User: How does this 73-residue minibinder sit on its target, a DUF4312 family protein from Nocardiopsis?

Starting design: SKRRERLIRLIERLIRELKKQGYEHAAEFAARKLKEAEEGDDDELLFVAQFGGFFMKDDDNPELKEIAKEVLQ

Target, possibly one domain of the protein: MAAVELTVEVSGSGPTRERAFAAAMAQVQARVRDRVAGVPIRIEPRDIALVRATEERRTERFLGLFLPRTRSDFALVVSVTVHVTAFRLDDVEFAVSDEHLSPIQRLLHLR

A model of the two together, with the target as the first chain:
Amino acid sequence: MAAVELTVEVSGSGPTRERAFAAAMAQVQARVRDRVAGVPIRIEPRDIALVRATEERRTERFLGLFLPRTRSDFALVVSVTVHVTAFRLDDVEFAVSDEHLSPIQRLLHLR
Amino acid sequence: SKRRERLIRLIERLIRELKKQGYEHAAEFAARKLKEAEEGDDDELLFVAQFGGFFMKDDDNPELKEIAKEVLQ
């Protein structure tokens, strides 16, 4: 088993602050899986830092009617440090088994 | 406030369960952030709760999943 500490910078956006945060957090898990050799068993948060937070407001018109609506788009950029415990498969050698022999090959080896 | 007290109790439950399950790094992080939030506002405490809850809501442990679900409410 191997342990590694990773720091990733992720971003997310959404119509609320909570949805923007959730979108960013979902990227952390994917980034960890892409950067870690082997199979992640545990991903534990060690630190989080807010890098940037913005709110963009837009006026939208509905279905050609002149009924303006104000919408917000929240965007977060966060730096997340995680401790990852993973099982590395690339250093493992799989043994070859006689059970992979064809039926004819098996008959030739039986006594 | 009642919300602050609820969140503090939930985070304390999360820390205890994380320690019980051997998630020492996550438990250390949550404990550190809870201590920092004692001097912060309710928004900082909410971010601590949401961060911990979001990471544990998909854990295989049913007690951790339950606590994480409550934290995210």
């Amino acid at each position: 088993m191997a342990a590694v500490e990773l720091t990733v910078e992720v971003s997310g956006s959404g119509p609320t602050r909570e949805r923007a945060f959730a979108a960013a957090m979902a990227q952390v898990q994917a980034r960890v899986r892409d950067r870690v050799a082997g199979v992640p068993i545990r991903i534990e948060p060690r630190d989080i830092a807010l890098v940037r937070a913005t709110e963009e407001r837009r006026t939208e018109r509905f279905l050609g009617l002149f009924l303006p609506r104000t919408r917000s788009d929240f965007a977060l950029v966060v730096s997340v440090t995680v401790h990852v415990t993973a099982f590395r498969l690339d250093d493992v050698e799989f043994a070859v088994s006689d059970e992979h022999l064809s039926p004819i090959q098996r008959l030739l080896h039986l006594r | 406030s009642k919300r602050r007290e609820r969140l503090i109790r939930l985070i304390e439950r999360l820390i205890r369960e994380l320690k019980k399950q051997g998630y020492e790094h996550a438990a250390e992080f949550a404990a550190r952030k809870l201590k920092e939030a004692e001097e912060g506002d309710d928004d900082e405490l909410l971010f601590v709760a949401q961060f911990g809850g979001f990471f544990m809501k998909d854990d295989d442990n049913p007690e951790l999943k339950e606590i994480a679900k409550e934290v995210l409410q």

Expert: Binder residues Q21, G22 and E24 to A26 make backbone hydrogen bonds to R42 and E44 on a target strand, with binder Y23 and F29 lying along that strand. From the binder's third helix, F47, F51, F54 and F55 cover a largely nonpolar patch that includes target F21, M25, V28 and P45. All structures and binding effects here come from computation, not experiment.

User: What do E24K and K33Q do in the binder's second helix?

Expert: The pair ranks worse than the starting design. Binder E24 has a backbone hydrogen bond to target E44, and K33 only grazes target I48. The variant cannot be placed reliably, so its contacts offer no explanation.

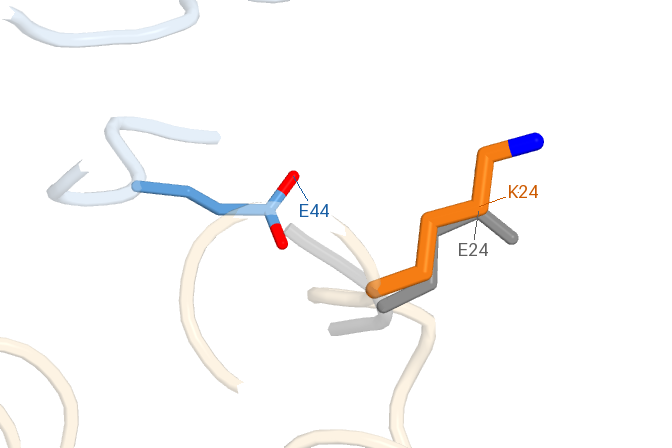
E24K near target E44, overlaid on the earlier design's pose, with the old side chain gray, the new one orange and target residues blue. In every panel, a dashed line is a polar contact in that particular model; some don't hold up in repeat predictions, and the text doesn't count them.

User: What about M56F, in the third helix?

Expert: M56F is predicted to boost binding greatly, giving a new best design so far. Methionine hardly reaches target I43, whereas phenylalanine rests against target P45. Firmer contact with the strand probably helps, even though binder F54 loses touch with target A26.

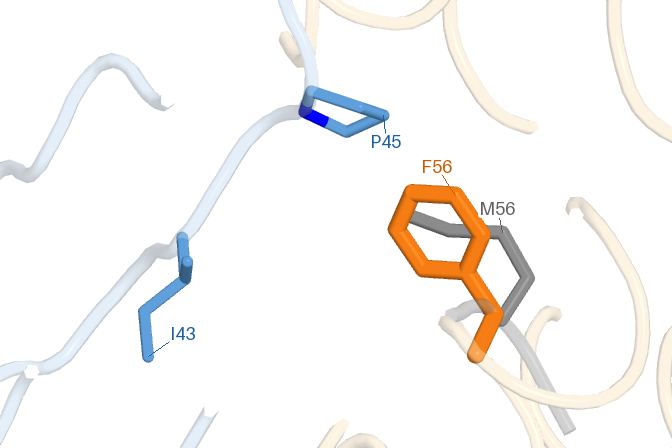
M56F beside target I43 and P45.

User: How do Y23E and F51Y fare on that background?

Expert: They score far below it and are dropped. Binder Y23, in a loop, lies against target R42 and E44, and F51 sits among target F21, M25, P45 and I48. No dependable pose emerges for the variant. An acid beside target E44 or a hydroxyl in the nonpolar patch could each be costly.

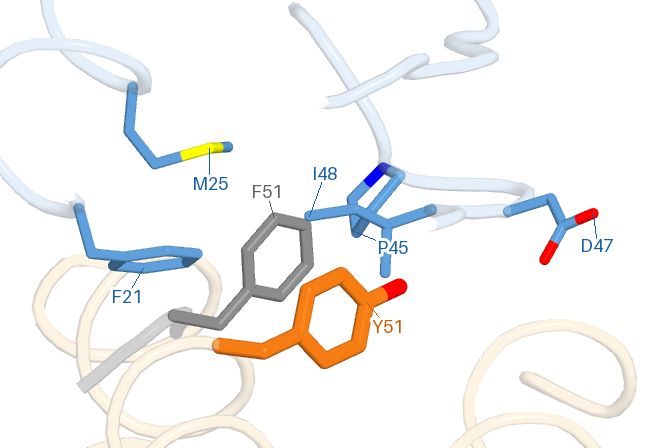
F51Y among target F21, M25, P45 and I48.

User: And E24D with F29V?

Expert: This is a far poorer predicted binder, and its placement is uncertain. Binder F29 spans target P45 to I48, a stretch that valine is probably too small to cover. The trial cannot separate that from shortening binder E24, which has a backbone hydrogen bond to target E44.

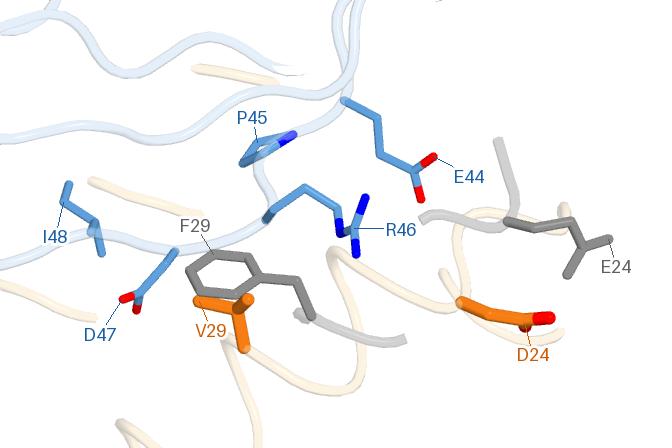
F29V and E24D along target E44 to I48.

User: What happens with Y23T and Q50H?

Expert: They are expected to reduce affinity sharply. Beforehand, binder Y23 leans on target R42 and E44, and Q50, in the third helix, on target E18 and F21. Afterward there is no trustworthy pose. Losing the tyrosine ring may matter, but so may introducing histidine.

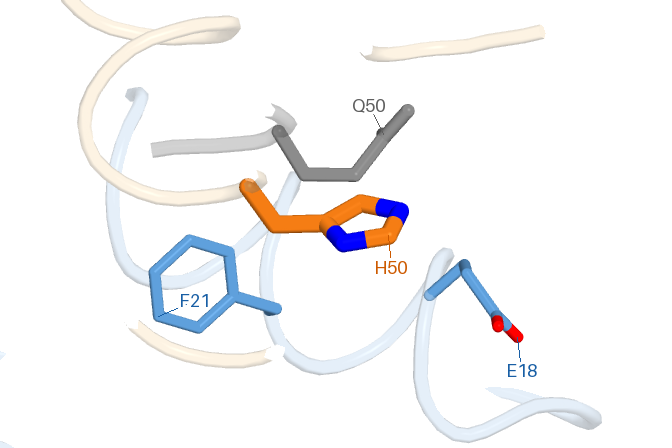
Q50H next to target E18 and F21.

User: Suppose the third helix takes L45I and F51I.

Expert: That ranks better, and both mutations are carried forward. Binder position 45 has no lasting target contact either way. I51 keeps target F21, P45 and I48 but gives up M25, while binder L46, F47 and F54 gain contacts with target E18, R17 and A26, respectively. A smaller nonpolar side chain may let the helix settle closer, though neither mutation is tested alone.

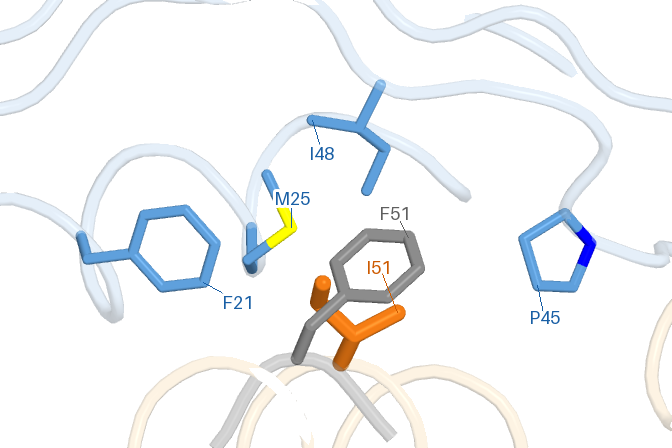
F51I with target F21, M25, P45 and I48.

User: What comes of A30G plus D43E?

Expert: They are expected to enhance affinity and join the best design so far. Binder position 30, in the second helix, makes no steady contact before or after. In the third helix, E43 retains aspartate's salt bridge to target R17 without, in this model, its closeness to the negative target E18. Binder F55 also reaches target V80. Reduced repulsion is plausible, but the gain belongs to the pair.

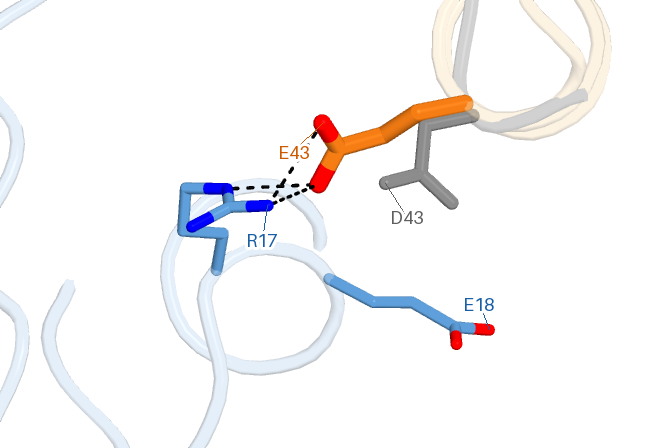
D43E near target R17 and E18.

User: How about F29H and F55T?

Expert: The variant ranks far worse. Binder F29 covers the target strand, while F55 nestles among target V28, I43, P45, V80 and V82, with a backbone hydrogen bond to Q29. With both rings exchanged for more polar groups, no convincing pose is found, perhaps because too much nonpolar contact is lost.

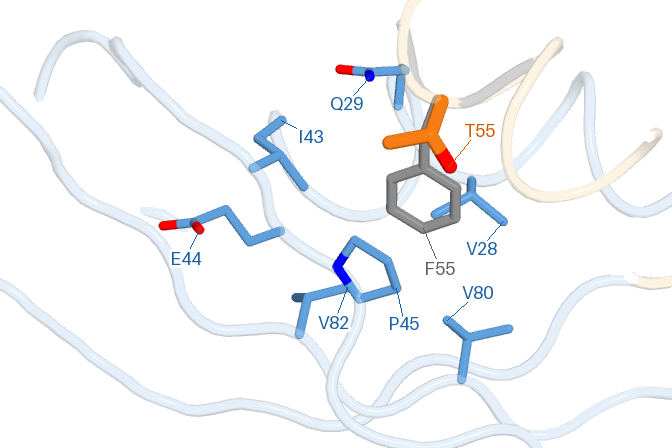
F55T overlaid on the earlier design's pose, amid target V28, I43, P45, V80 and V82.

User: What does F29S do alone?

Expert: It is predicted to diminish binding severely. Serine has little surface to replace a ring lying across target P45, R46, D47 and I48, and the complex can no longer be modelled with confidence. This isolates binder F29 as important, consistent with the paired valine and histidine trials.

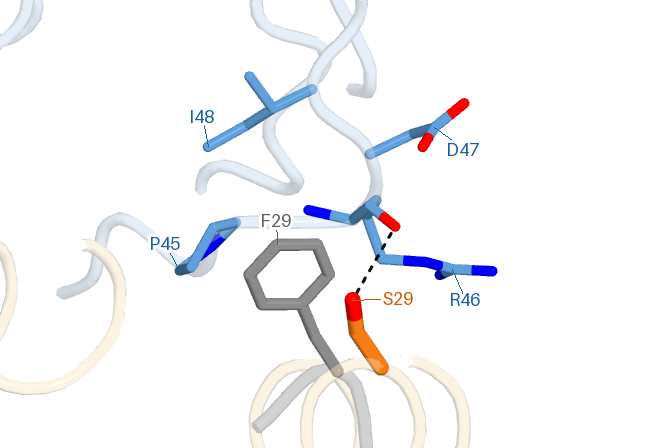
F29S beside target P45, R46, D47 and I48.

User: And Y23I together with Q50N?

Expert: Together they score below the best design so far. Binder I23 still touches target R42 and E44, but its neighbors Q21, G22 and E24 lose their backbone hydrogen bonds to them. Binder Q50 contacts target F21 and bonds to the backbone of E18, while the shorter N50 merely brushes E18. These losses seem to outweigh a new salt bridge from binder D59 to target R42.

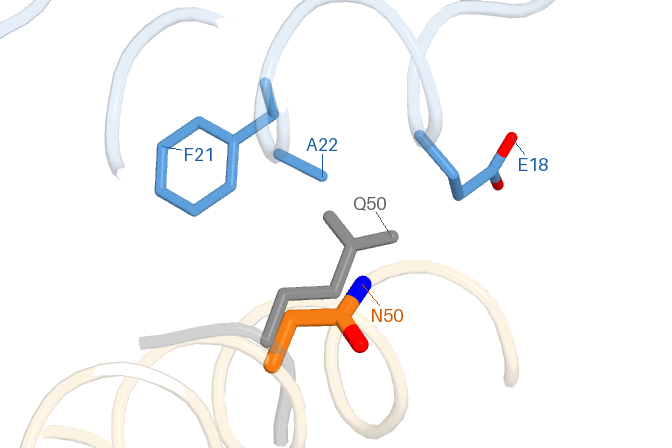
Q50N with target E18, F21 and A22.

User: Where do L46G and F55H land?

Expert: They score far below the best design so far, with no reliable placement. Glycine removes the binder side chain that rests on target E18 and may loosen the helix. Histidine puts polar atoms where F55 meets the pocket around target V28 and V82. Either could be responsible.

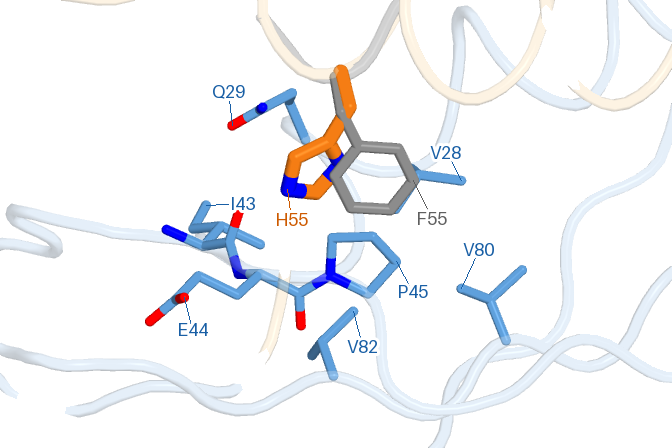
F55H overlaid on the earlier design's pose, near target V28, I43, P45 and V82.

User: What about I51V and F55L?

Expert: They make a much poorer predicted binder. Binder V51 keeps target F21 and I48 and adds M25 and P45. L55 holds on to target V28 and P45 but loses I43, V80 and V82, and binder Q50 loses its bond to target E18. This suggests that leucine underfills the pocket, although valine may share the blame.

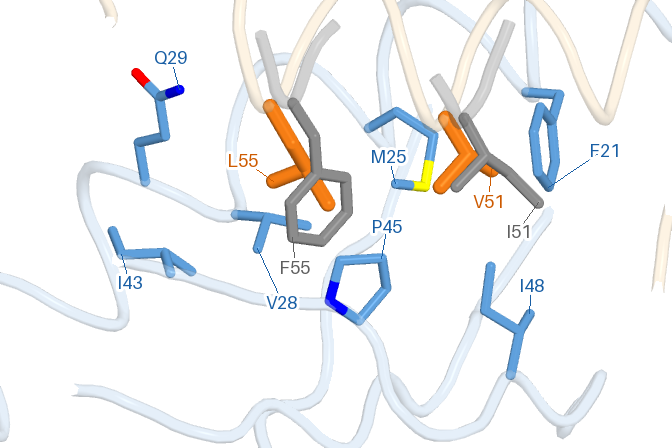
F55L and I51V among target F21, M25, V28, I43, P45 and I48.

User: What is the effect of F47I?

Expert: It ranks about the same and is not kept. Binder F47 touches target R17, E18 and F21, whereas isoleucine touches only F21. The ring's extra reach apparently adds little.

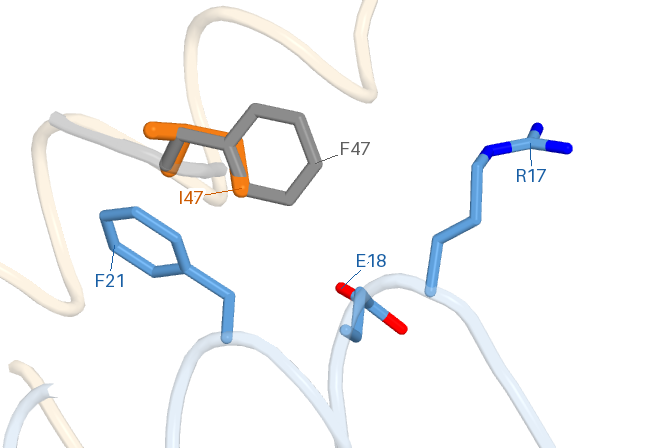
F47I beside target R17, E18 and F21.

User: And F54G?

Expert: Predicted binding is essentially unchanged, so F54 stays. Its contacts with target A22, M25 and A26 give way to a hydrogen bond between the glycine backbone and that of target A26. Binder F55 and D59 gain contacts with target Q29, while binder Q21 and Q50 lose hydrogen bonds. The gains and losses may cancel.

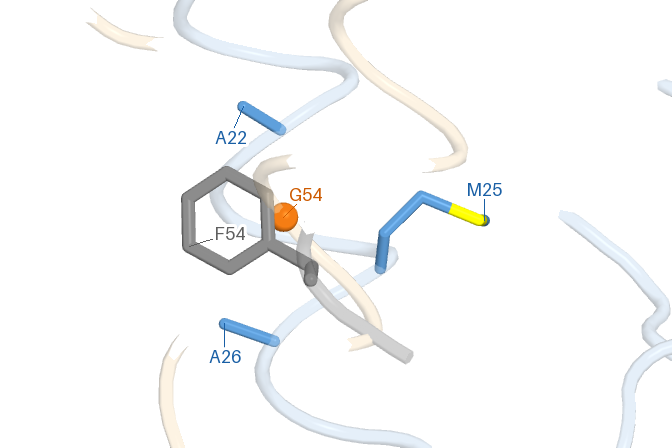
F54G facing target A22, M25 and A26.

User: How does F55Y compare?

Expert: It is expected to reduce affinity greatly. Tyrosine keeps target V28 and P45 and hydrogen bonds to the backbone of I43, but loses the packing against I43, V80 and V82. Binder E43, L46 and Q50 also lose interactions with target R17 and E18. The pocket seems unable to take the added hydroxyl without the helix shifting.

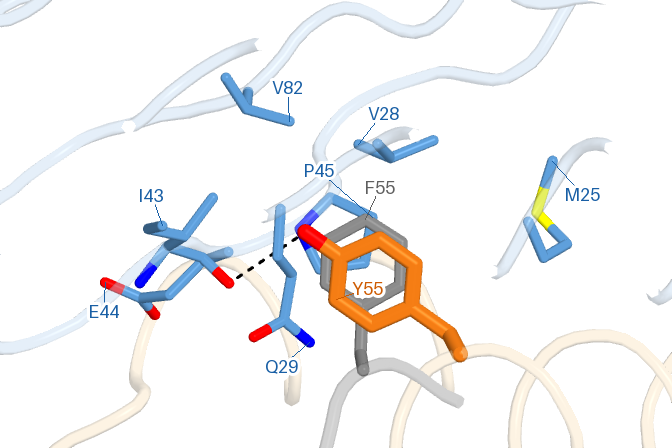
F55Y among target V28, I43, P45 and V82.

User: What follows from L46R and F54W?

Expert: The pair scores level with the best design so far and is left out. Binder R46 still rests on target E18 and adds a salt bridge to it. W54 keeps target M25 and A26 but not A22, and binder Q50 loses its bond to target E18. The new charge pair brings no net benefit in this combination.

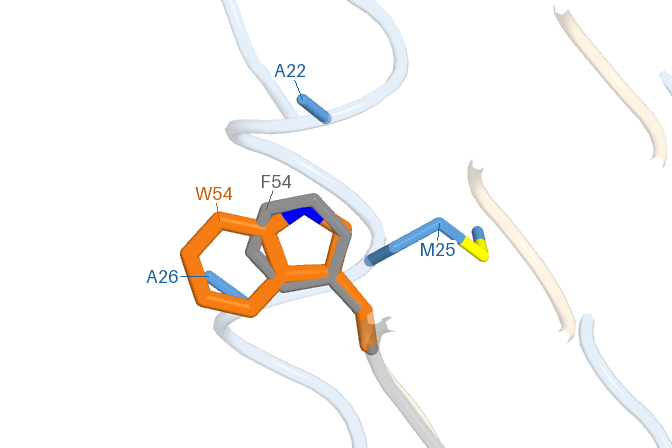
F54W against target A22, M25 and A26.

User: And from L46I with F56R?

Expert: Expected affinity hardly moves, and neither is adopted. Binder I46 touches target E18 as leucine does. R56 trades the ring's contact with target P45 for a hydrogen bond to the backbone of target I43, while binder F55 loses target V80. Position 56 may have more than one useful way to engage the strand.

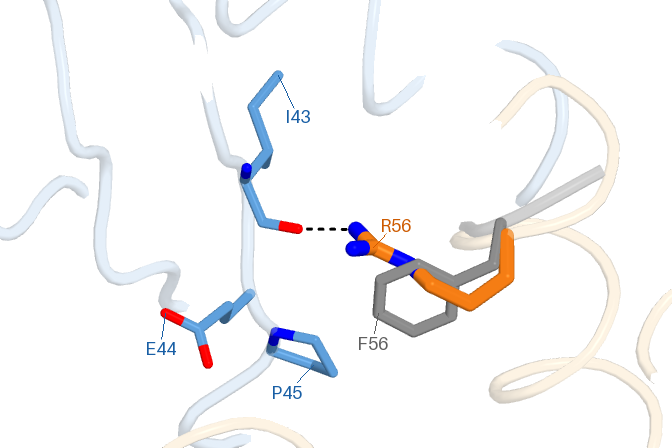
F56R alongside target I43, E44 and P45.

User: What if Q50A accompanies F54G?

Expert: That is a better predicted binder, and both mutations are kept. Binder A50 gives up glutamine's hydrogen bond but fits against target E18, F21 and A22, while G54 again swaps ring packing for a backbone bond to target A26. Binder F55 gains target Q29 and E44 but loses V80, binder D59 bonds to target Q29, and binder Q21 releases target R42. Since F54G alone is neutral, Q50A makes the difference in this setting, perhaps because two small residues let the helices approach closely.

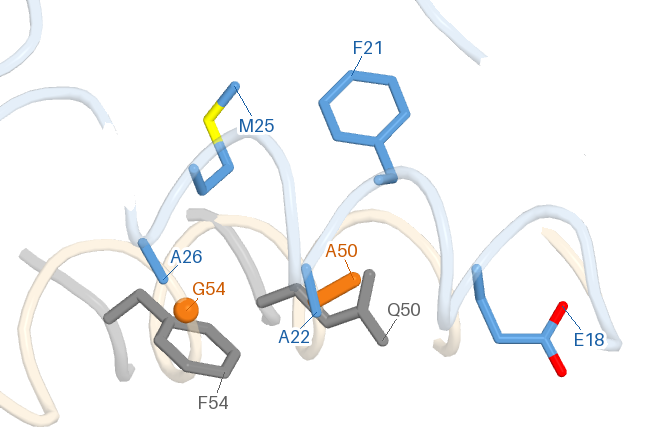
Q50A and F54G opposite target E18, F21, A22, M25 and A26.

User: How do F47W and D58N do?

Expert: They rank about even with the best design so far, which stays as it is. Binder W47 keeps target R17 and F21 but not E18. In the loop, N58 bonds to the backbone of target A26, where aspartate has no stable contact. Loss of the salt bridge between binder E43 and target R17 may offset that.

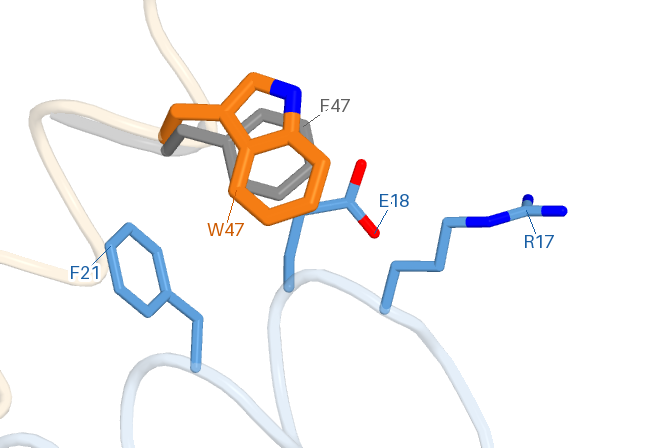
F47W near target R17, E18 and F21.

User: Which design is best overall?

Expert: The one carrying A30G, D43E, L45I, Q50A, F51I, F54G and M56F. It ranks far better than the start, and its interface is predicted with confidence.

Final design: SKRRERLIRLIERLIRELKKQGYEHAAEFGARKLKEAEEGDDEEILFVAAIGGGFFKDDDNPELKEIAKEVLQ

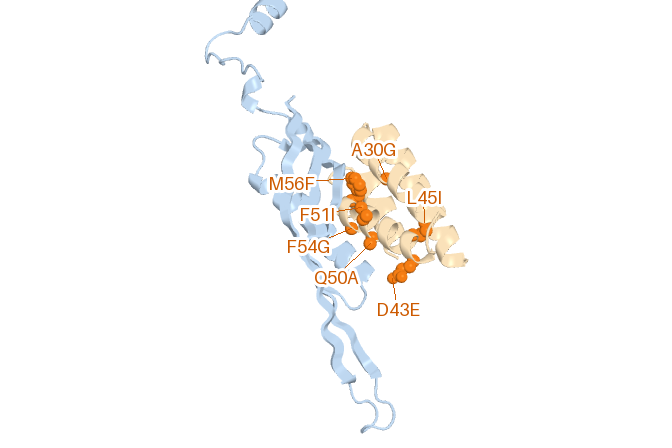
The whole final complex, with the target pale blue, the binder pale orange and side chains that differ from the start as orange spheres.

User: What does this target want from a binder?

Expert: The predictions favor two phenylalanine anchors: binder F29 across target P45 to I48, and binder F55 in the pocket of target V28, I43, P45 and V82. They also favor keeping the backbone hydrogen bonds from binder G22 and E24 to A26 onto target R42 and E44. Y23 looks worth retaining, though it is only changed in pairs.

Along the binder's third helix, they favor nonpolar isoleucine at 51, small residues at 50 and 54 together, and a side chain at 56 that engages the strand, such as phenylalanine. Glutamate at 43 pairs with target R17, although it ends up close to the like-charged target E18. Binder positions 46 and 47 appear more tolerant.

The main things to avoid are small or polar replacements at binder position 29 and any departure from phenylalanine at 55, where even tyrosine is predicted to diminish binding greatly.